Student: One arginine on this target meets the starting binder through both its side chain and its backbone. The target is a DUF4913 domain-containing protein: MTSPSAGTGREEFPEEFQEESVEDIRRDEESAARPAELFYGNVGEFVTERFVHFVSRPAPGSGRVWCPEWYRHAEALSRLDSLWRAWEALRWDAGLGMSNWWVHHLDPTVRALLDPVTGPFARCVDGHSSPEPLPVETPPAELFVDQRLPTSRNPFALD

The starting minibinder is: MLTDADVEGFSELAQLFELYVREENGGEVTEEQLAIYNELMEAYRNSPLRGKPGAPFFSRLRRRRR

The predicted pose of the binder on its target:
């Protein structure tokens, strides 16, 4: 093998993400064919070079806001990554691929991101503003049954 | 060329990363976390489990640290 060894897919998962699949990842790289060529190299290129040209700048006063630092929002990164990869797959479908992409991927993504009430950018009116998560209290344990475990309760016995 | 199954798999991985960032920083992505994102996407892209039904890549992947 003549490939440079630095930065290969043989590297360990980040410490936050470890599991037995690490061996699968390394084995995959040794035996796998290279993936088909992408049109864009990453989601950042896709957003900068394509996405922003398909979305009109929101009208002033509409409440719809785009954050130029979109990549600092986990929701936006997730949604735009998925949109990009859907575009990469659907562009090969000469029939209805791009119509599918518009109706089922682009339009819903734009609605979610630019929603003036629920969107991740709603507070970014004067530049990036950090997201705020929904507050939550931990439910009392007895309110929700763990669906992975069989119930052992016997209606004729007190446990 | 990305299949529908590939797109779905990458979407699941992006959502796993989103969950991680939401739990760590309330949804604010740092430069260090973008590096983690890139490593996860590269690992999945190169995996023979890519696009496999039932998301076997993800069923074994979970966070070890909080």
């Amino acid at each position: 093998m003549t490939s440079p060894s630095a930065g290969t897919g043989r590297e360990e998962f980040p410490e936050e993400f470890q599991e037995e699949s690490v061996e699968d990842i390394r084995r995959d790289e040794e035996s796998a064919a290279r993936p088909a060529e992408l049109f864009y190299g990453n989601v950042g290129e896709f957003v900068t070079e394509r996405f922003v040209h398909f979305v009109s700048r929101p009208a002033p006063g509409s409440g719809r806001v785009w954050c130029p630092e979109w990549y600092r929002h986990a929701e936006a990164l997730s949604r735009l990554d998925s949109l990009w990869r859907a575009w990469e797959a659907l562009r090969w479908d000469a029939g209805l691929g791009m119509s599918n992409w518009w109706v089922h991927h682009l339009d819903p993504t734009v609605r979610a991101l630019l929603d003036p009430v629920t969107g991740p950018f709603a507070r970014c009116v004067d530049g990036h503003s950090s997201p705020e998560p929904l507050p939550v209290e931990t439910p009392p344990a007895e309110l929700f049954v763990d669906q992975r475990l069989p119930t052992s309760r016997n209606p004729f016995a007190l446990d | 060329m990305l299949t529908d199954a590939d797109v779905e798999g990458f979407s699941e991985l992006a959502q796993l990363f989103e969950l991680y960032v939401r739990e760590e920083n309330g949804g604010e992505v740092t430069e260090e976390q973008l590096a983690i994102y890139n490593e996860l996407m590269e690992a999945y892209r190169n995996s023979p489990l890519r696009g496999k039904p039932g998301a076997p890549f993800f069923s074994r992947l979970r966070r070890r640290r909080r």

Which arginine is it?

Tutor: The target's Arg72, next to a helix running through Ala74, Leu77 and Arg85. The structures and binding effects here all come from prediction, so treat them as plausible estimates rather than measurements. Each design alters the template, the best binder so far. Residues numbered above 66 always belong to the target.

Student: Take S59A, L61F and R63A, in the binder's third helix. Leu61 and Arg63 lie against the target's Phe17, while Ser59 has no lasting contact.

Tutor: Together they are predicted to strengthen binding, and this becomes the template. The binder shifts, none of the new residues holds a target contact, and the binder's own Phe17 leaves Leu77. The contacts don't explain the gain.

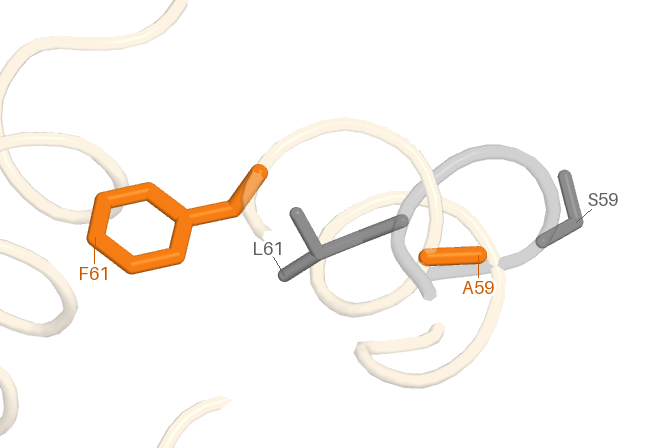
L61F and S59A, with old side chains gray and new ones orange; target residues would be blue, but none is close enough. Here and below, any dashes link polar atoms that lie close in one sampled model; the text goes by what most predictions agree on, which may be fewer bonds.

Student: What about L34F, A35E and R62M? Only Leu34, in the second helix, touches the target, at Leu77.

Tutor: Predicted binding is essentially unchanged, so the template stays. Phe34 reaches Tyr71 as well as Leu77, and the binder's Phe17 returns to Leu77, with no net benefit.

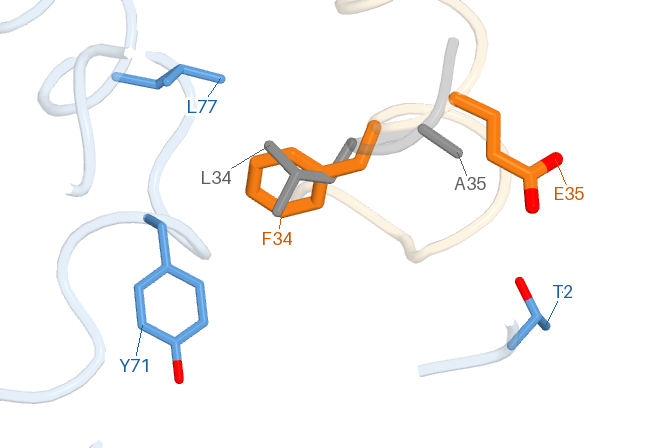
L34F and A35E with the target's Tyr71 and Leu77.

Student: G26Y and E28S fall in a binder loop. Gly26 grazes Pro131 through Pro133; Glu28 forms a salt bridge with Arg72 and hydrogen bonds to His128 and Ser130.

Tutor: A large predicted loss, with no reliable placement of the binder. Serine lacks glutamate's charge and reach, and tyrosine may crowd the loop.

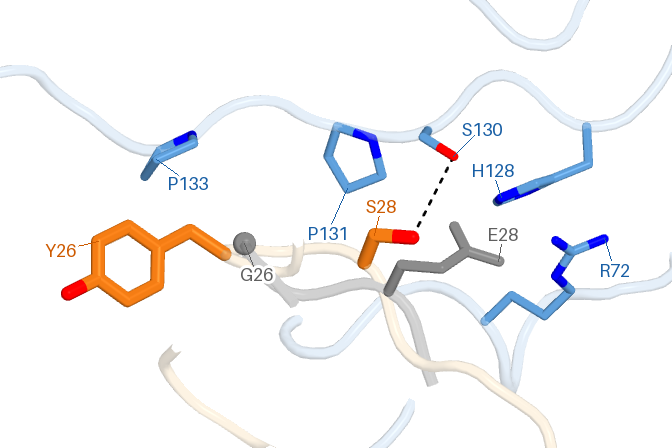
E28S and G26Y near the target's Arg72, His128, Ser130 and Pro133.

Student: And M1Y, Q15F and E28R? Met1 rests on Trp92, Gln15 skims Ser78, and Glu28 pairs with Arg72.

Tutor: These are expected to hurt badly, and the complex becomes uncertain. Arg28 would bring positive charge beside Arg72, a plausible but unisolated cause.

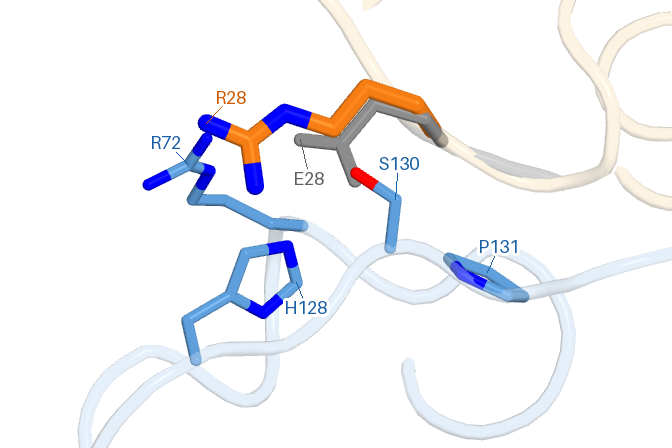
E28R overlaid near the target's Arg72, His128 and Ser130.

Student: Consider Q15R, E18P, V29K and Y37K. Gln15 skims Ser78, which first-helix Glu18 hydrogen-bonds to. Val29 bonds backbone to backbone with Arg72, and Tyr37 contacts Leu77 and Asp81.

Tutor: They are predicted to weaken binding severely, leaving no trustworthy arrangement. Proline may disrupt the helix, and the lysines put charge against partly nonpolar surface.

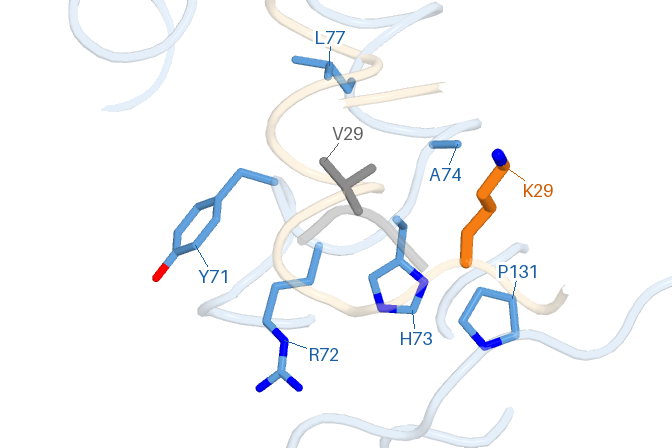
V29K overlaid near the target's Arg72, Ala74 and Leu77.

Student: How about L2A, E18L and V29R? Leu2 leans on the target's Leu38 and Arg85, Glu18 bonds to Ser78, and Val29 nestles against Arg72 and Ala74.

Tutor: The predicted loss is large, and the binder's position is unclear. Alanine offers less packing, leucine's side chain cannot hydrogen-bond, and arginine may repel Arg72.

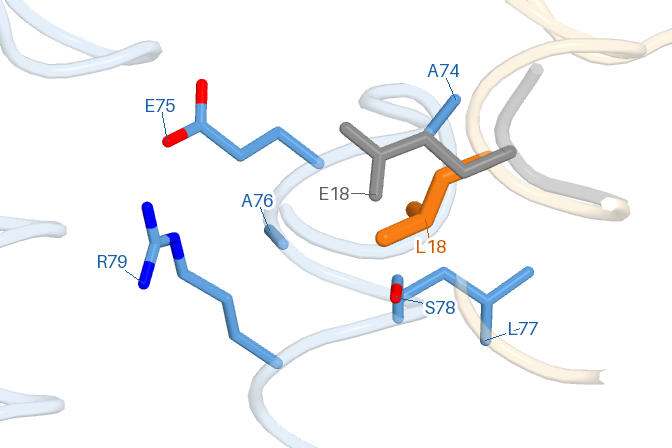
E18L overlaid near the target's Ala74, Glu75 and Ser78.

Student: M41E and R45D alter the second helix. Met41 brushes Asp81 and Arg85, and Arg45 brushes the target's Leu38.

Tutor: The pair is predicted to destabilize the complex greatly, with no dependable structure. Perhaps the added acids repel the target's Asp81 and Glu37.

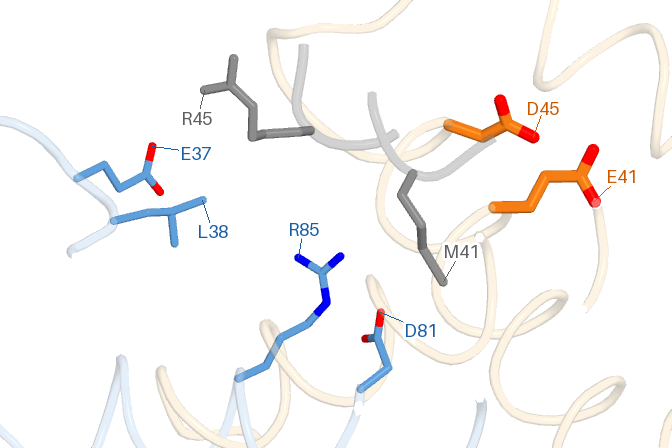
R45D and M41E overlaid near the target's Glu37, Leu38, Asp81 and Arg85.

Student: What of G27Q, V29F and Y37M? Gly27 and Val29 make backbone hydrogen bonds to Ala74 and Arg72, and Tyr37 bonds to Asp81.

Tutor: Expect them to hurt greatly; no convincing complex emerges. Bulkier residues may distort the loop's backbone pairing, and methionine lacks tyrosine's hydroxyl.

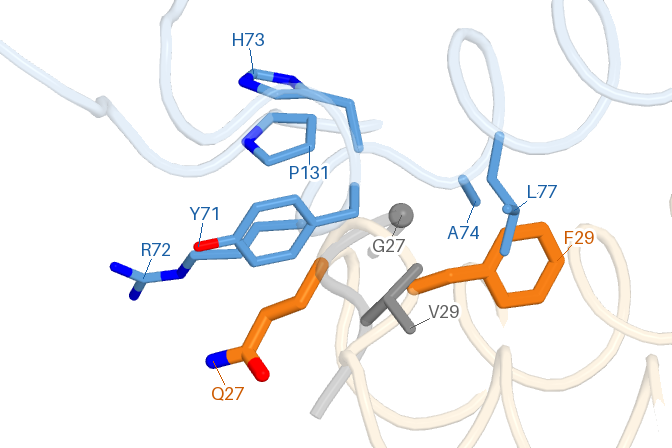
V29F and G27Q overlaid near the target's Arg72, His73 and Ala74.

Student: Now L34F, E42R, R45S and R62M. Leu34 touches Leu77, Arg45 brushes the target's Leu38, and the others have no stable partner.

Tutor: This set is expected to help and becomes the template. Phe34 spans Tyr71 and Leu77, the binder's Phe17 regains Leu77, and its Ala14 backbone bonds to Ser78. An aromatic ring suits that nonpolar patch, but L34F and R62M also appeared in the neutral design, so they cannot simply take the credit.

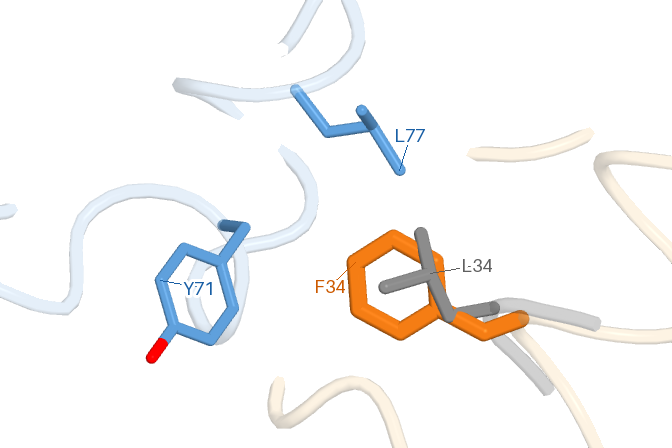
L34F with the target's Tyr71 and Leu77.

Student: V7M, Q15E and F17H sit in the first helix. Val7 meets Arg85, Gln15 skims Ser78, and Phe17 covers Leu77.

Tutor: A steep predicted loss, without a credible binding arrangement. Histidine is probably a poorer partner for leucine, and methionine may crowd Arg85.

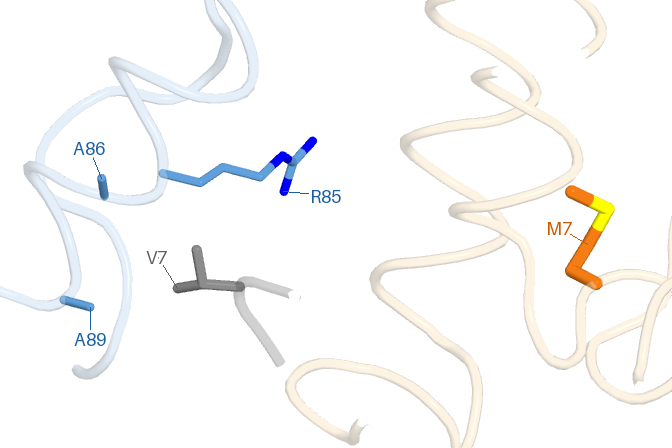
V7M overlaid near the target's Arg85, Ala86 and Ala89.

Student: And Q15G, R22N, G26N and A55I? Arg22 forms a salt bridge with Glu75, Gln15 and Gly26 make glancing contacts, and Ala55 has no steady one.

Tutor: They are predicted to weaken binding sharply. The binder moves, Asn26 settles against Pro133, and Asn22 merely grazes Ala74. The lost salt bridge may matter, as may glycine's tendency to loosen a helix.

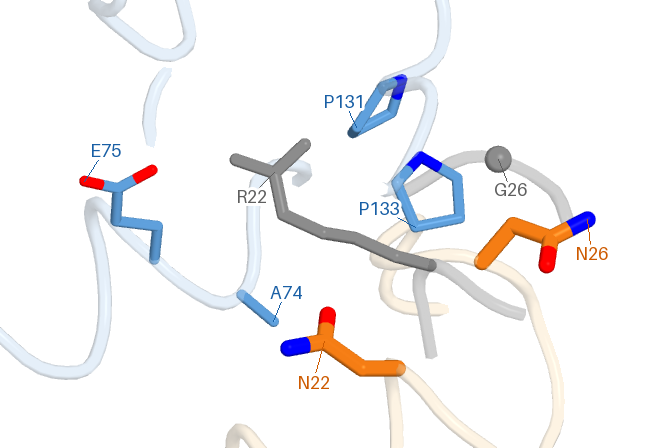
G26N and R22N with the target's Ala74, Glu75, Pro131 and Pro133.

Student: What about L19A and A35E? Neither Leu19 nor Ala35 keeps a target contact.

Tutor: They are predicted to stabilize the complex, and both join the template. The new residues also stay clear of the target, so contacts offer no explanation. An effect on the binder's own helices is conceivable.

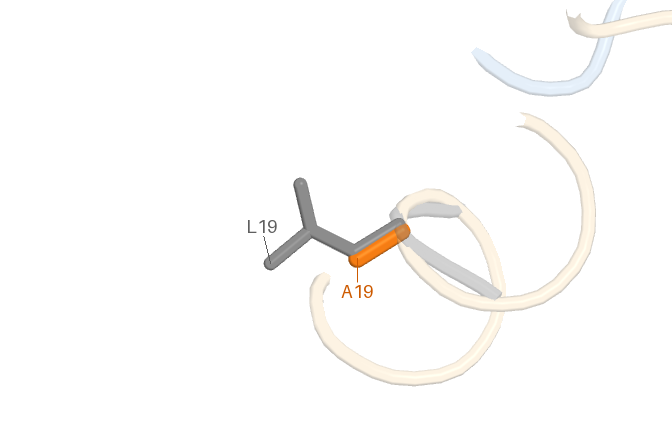
L19A, with no target residue close enough to draw.

Student: Take E18V and E28Q. Glu18 bonds to Ser78 but sits near the like-charged Glu75, and Glu28 engages Arg72, His128 and Ser130.

Tutor: The result is a large predicted loss. Val18 removes the charge clash but loses Ser78. Gln28 keeps its hydrogen bonds and adds Pro131, but forfeits the salt bridge. Either missing polar link could be responsible.

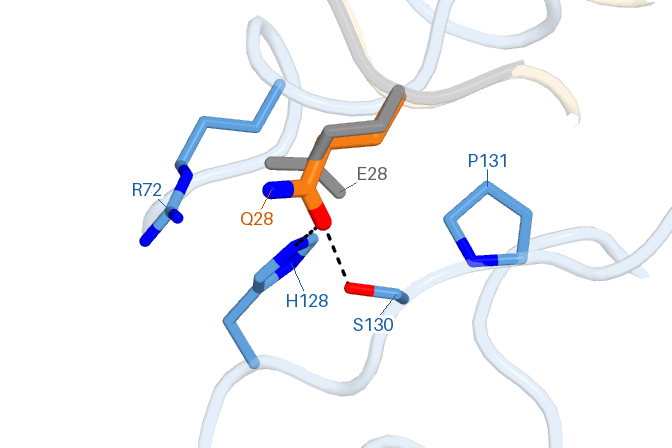
E28Q with the target's Arg72, His128, Ser130 and Pro131.

Student: How do V21I and R50S fare? Val21 rests on Ala74, and Arg50, in a loop, pairs with the target's Glu37.

Tutor: They are expected to hurt considerably. Ile21 still meets Ala74, and Leu2 gains the target's Ala36, but both the salt bridge and Met1's backbone bond to Glu37 disappear. Releasing Glu37 seems the likelier cause, though isoleucine's bulk may contribute.

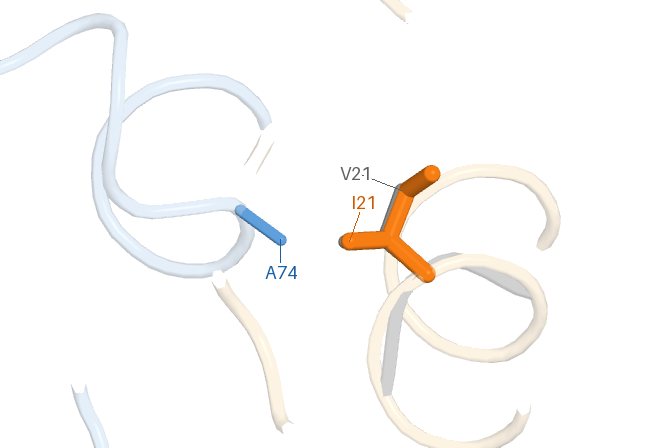
V21I with the target's Ala74.

Student: And V29Y with M41W? Val29 lies against Arg72 and Ala74, while Met41 brushes Asp81 and Arg85.

Tutor: Binding is predicted to weaken drastically, and the binder has no clear placement. Either ring may be too large for its space.

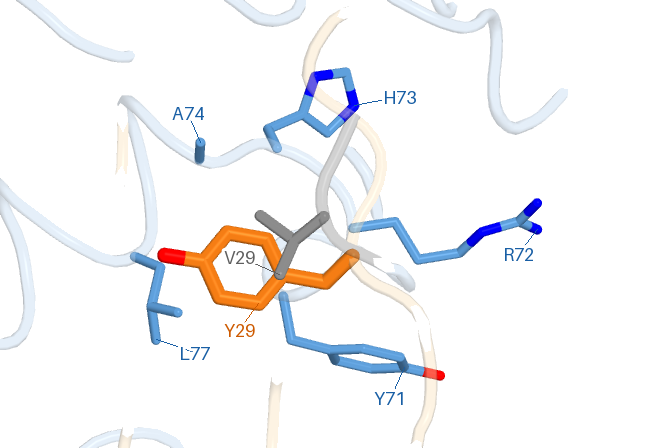
V29Y with the target's Tyr71, Arg72, Ala74 and Leu77.

Student: Consider S11E, Q15E, F17Y and F34E. Ser11 hydrogen-bonds to Ser82, Gln15 skims Ser78, and both phenylalanines touch Leu77, with Phe34 also reaching Tyr71.

Tutor: A heavy predicted loss, with the structure in doubt. Glu34 would put charge on a nonpolar patch, and three new acids may suit this already acidic surface poorly.

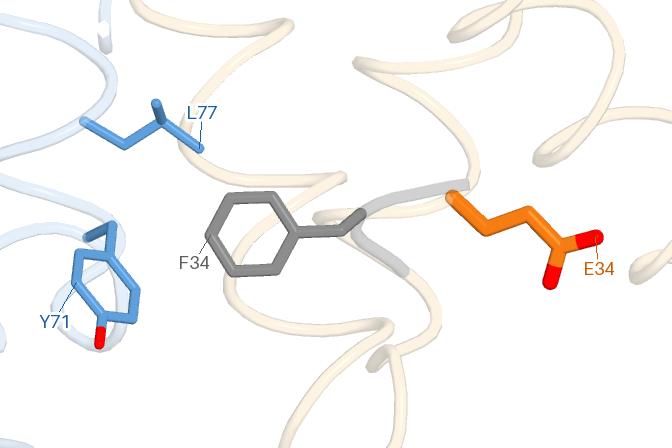
F34E overlaid near the target's Tyr71 and Leu77.

Student: What of V21Y and V29L? Both valines flank Ala74, and Val29 also binds Arg72.

Tutor: These are predicted to destabilize the complex severely, leaving its geometry unresolved. The space around Ala74 probably favors compact side chains.

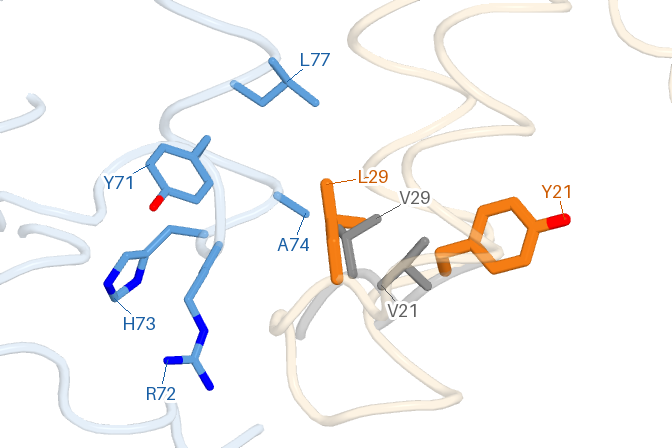
V29L and V21Y with the target's Arg72, Ala74 and Leu77.

Student: And F10M with R22Y? Phe10 lies on Arg85, and Arg22 pairs with Glu75.

Tutor: The pair is expected to hurt a great deal. Met10 retains Arg85 and Tyr22 meets Ala74 and Pro133, but the binder shifts, losing the salt bridges to the target's Glu75 and Glu37. The new packing apparently fails to compensate.

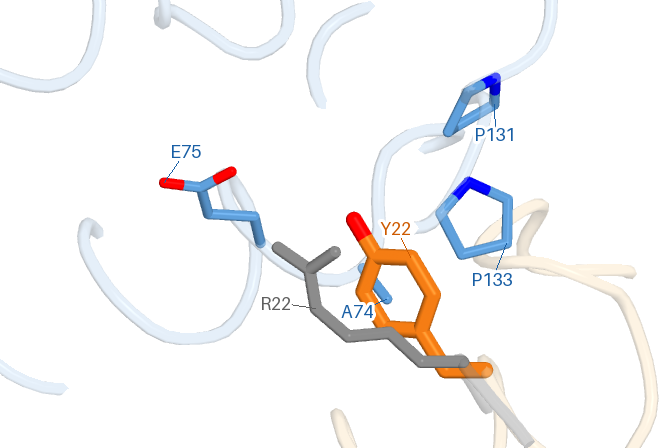
R22Y with the target's Ala74, Glu75 and Pro133.

Student: How about F10L, Q15R, V29L and Y37F? Phe10 touches Arg85, Gln15 skims Ser78, Val29 binds Arg72, and Tyr37 bonds to Asp81.

Tutor: The predicted loss is large. Leu10 and Arg15 keep the same partners, and Leu29 keeps its backbone bond while adding Leu77. However, the binder moves, Glu28 no longer packs against Arg72, and Phe37 loses the hydrogen bond to Asp81. The missing hydroxyl or the bulkier loop could be responsible.

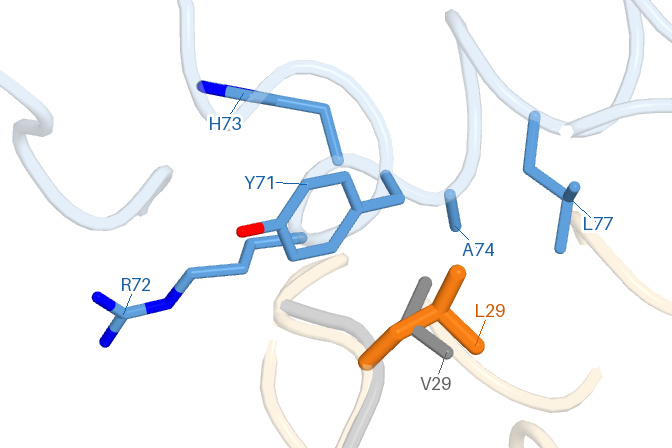
V29L with the target's Arg72, Ala74 and Leu77.

Student: Which design is best overall?

Tutor: The template that gained L19A and A35E, which also carries L34F, E42R, R45S, S59A, L61F, R62M and R63A. It is predicted to bind far more strongly than the start, with a confidently modelled interface: MLTDADVEGFSELAQLFEAYVREENGGEVTEEQFEIYNELMRAYSNSPLRGKPGAPFFARFMARRR

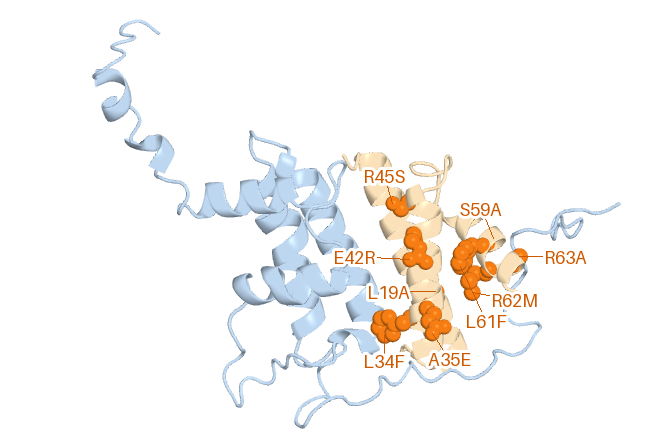
The final complex, target pale blue and binder pale orange, with side chains that differ from the start as orange spheres.

Student: So what does this target want from a binder?

Tutor: The predictions favor a compact binder loop, with Gly27 and Val29 pairing with the target's backbone and acidic Glu28 facing Arg72, His128 and Ser130. They favor small, nonpolar Val21 beside Ala74, aromatic Phe17, Phe34 and Tyr37 around Leu77, and nonpolar Leu2, Val7 and Phe10 along Arg85. The binder's Ser11, Glu18 and Tyr37 supply hydrogen bonds to Ser82, Ser78 and Asp81, while its Arg22 and Arg50 balance the target's Glu75 and Glu37.

They disfavor bulk around Ala74, positive charge beside Arg72, charge against Leu77, extra acids near Asp81, and trading salt bridges for packing. Since every design combines substitutions, each individual preference remains an inference.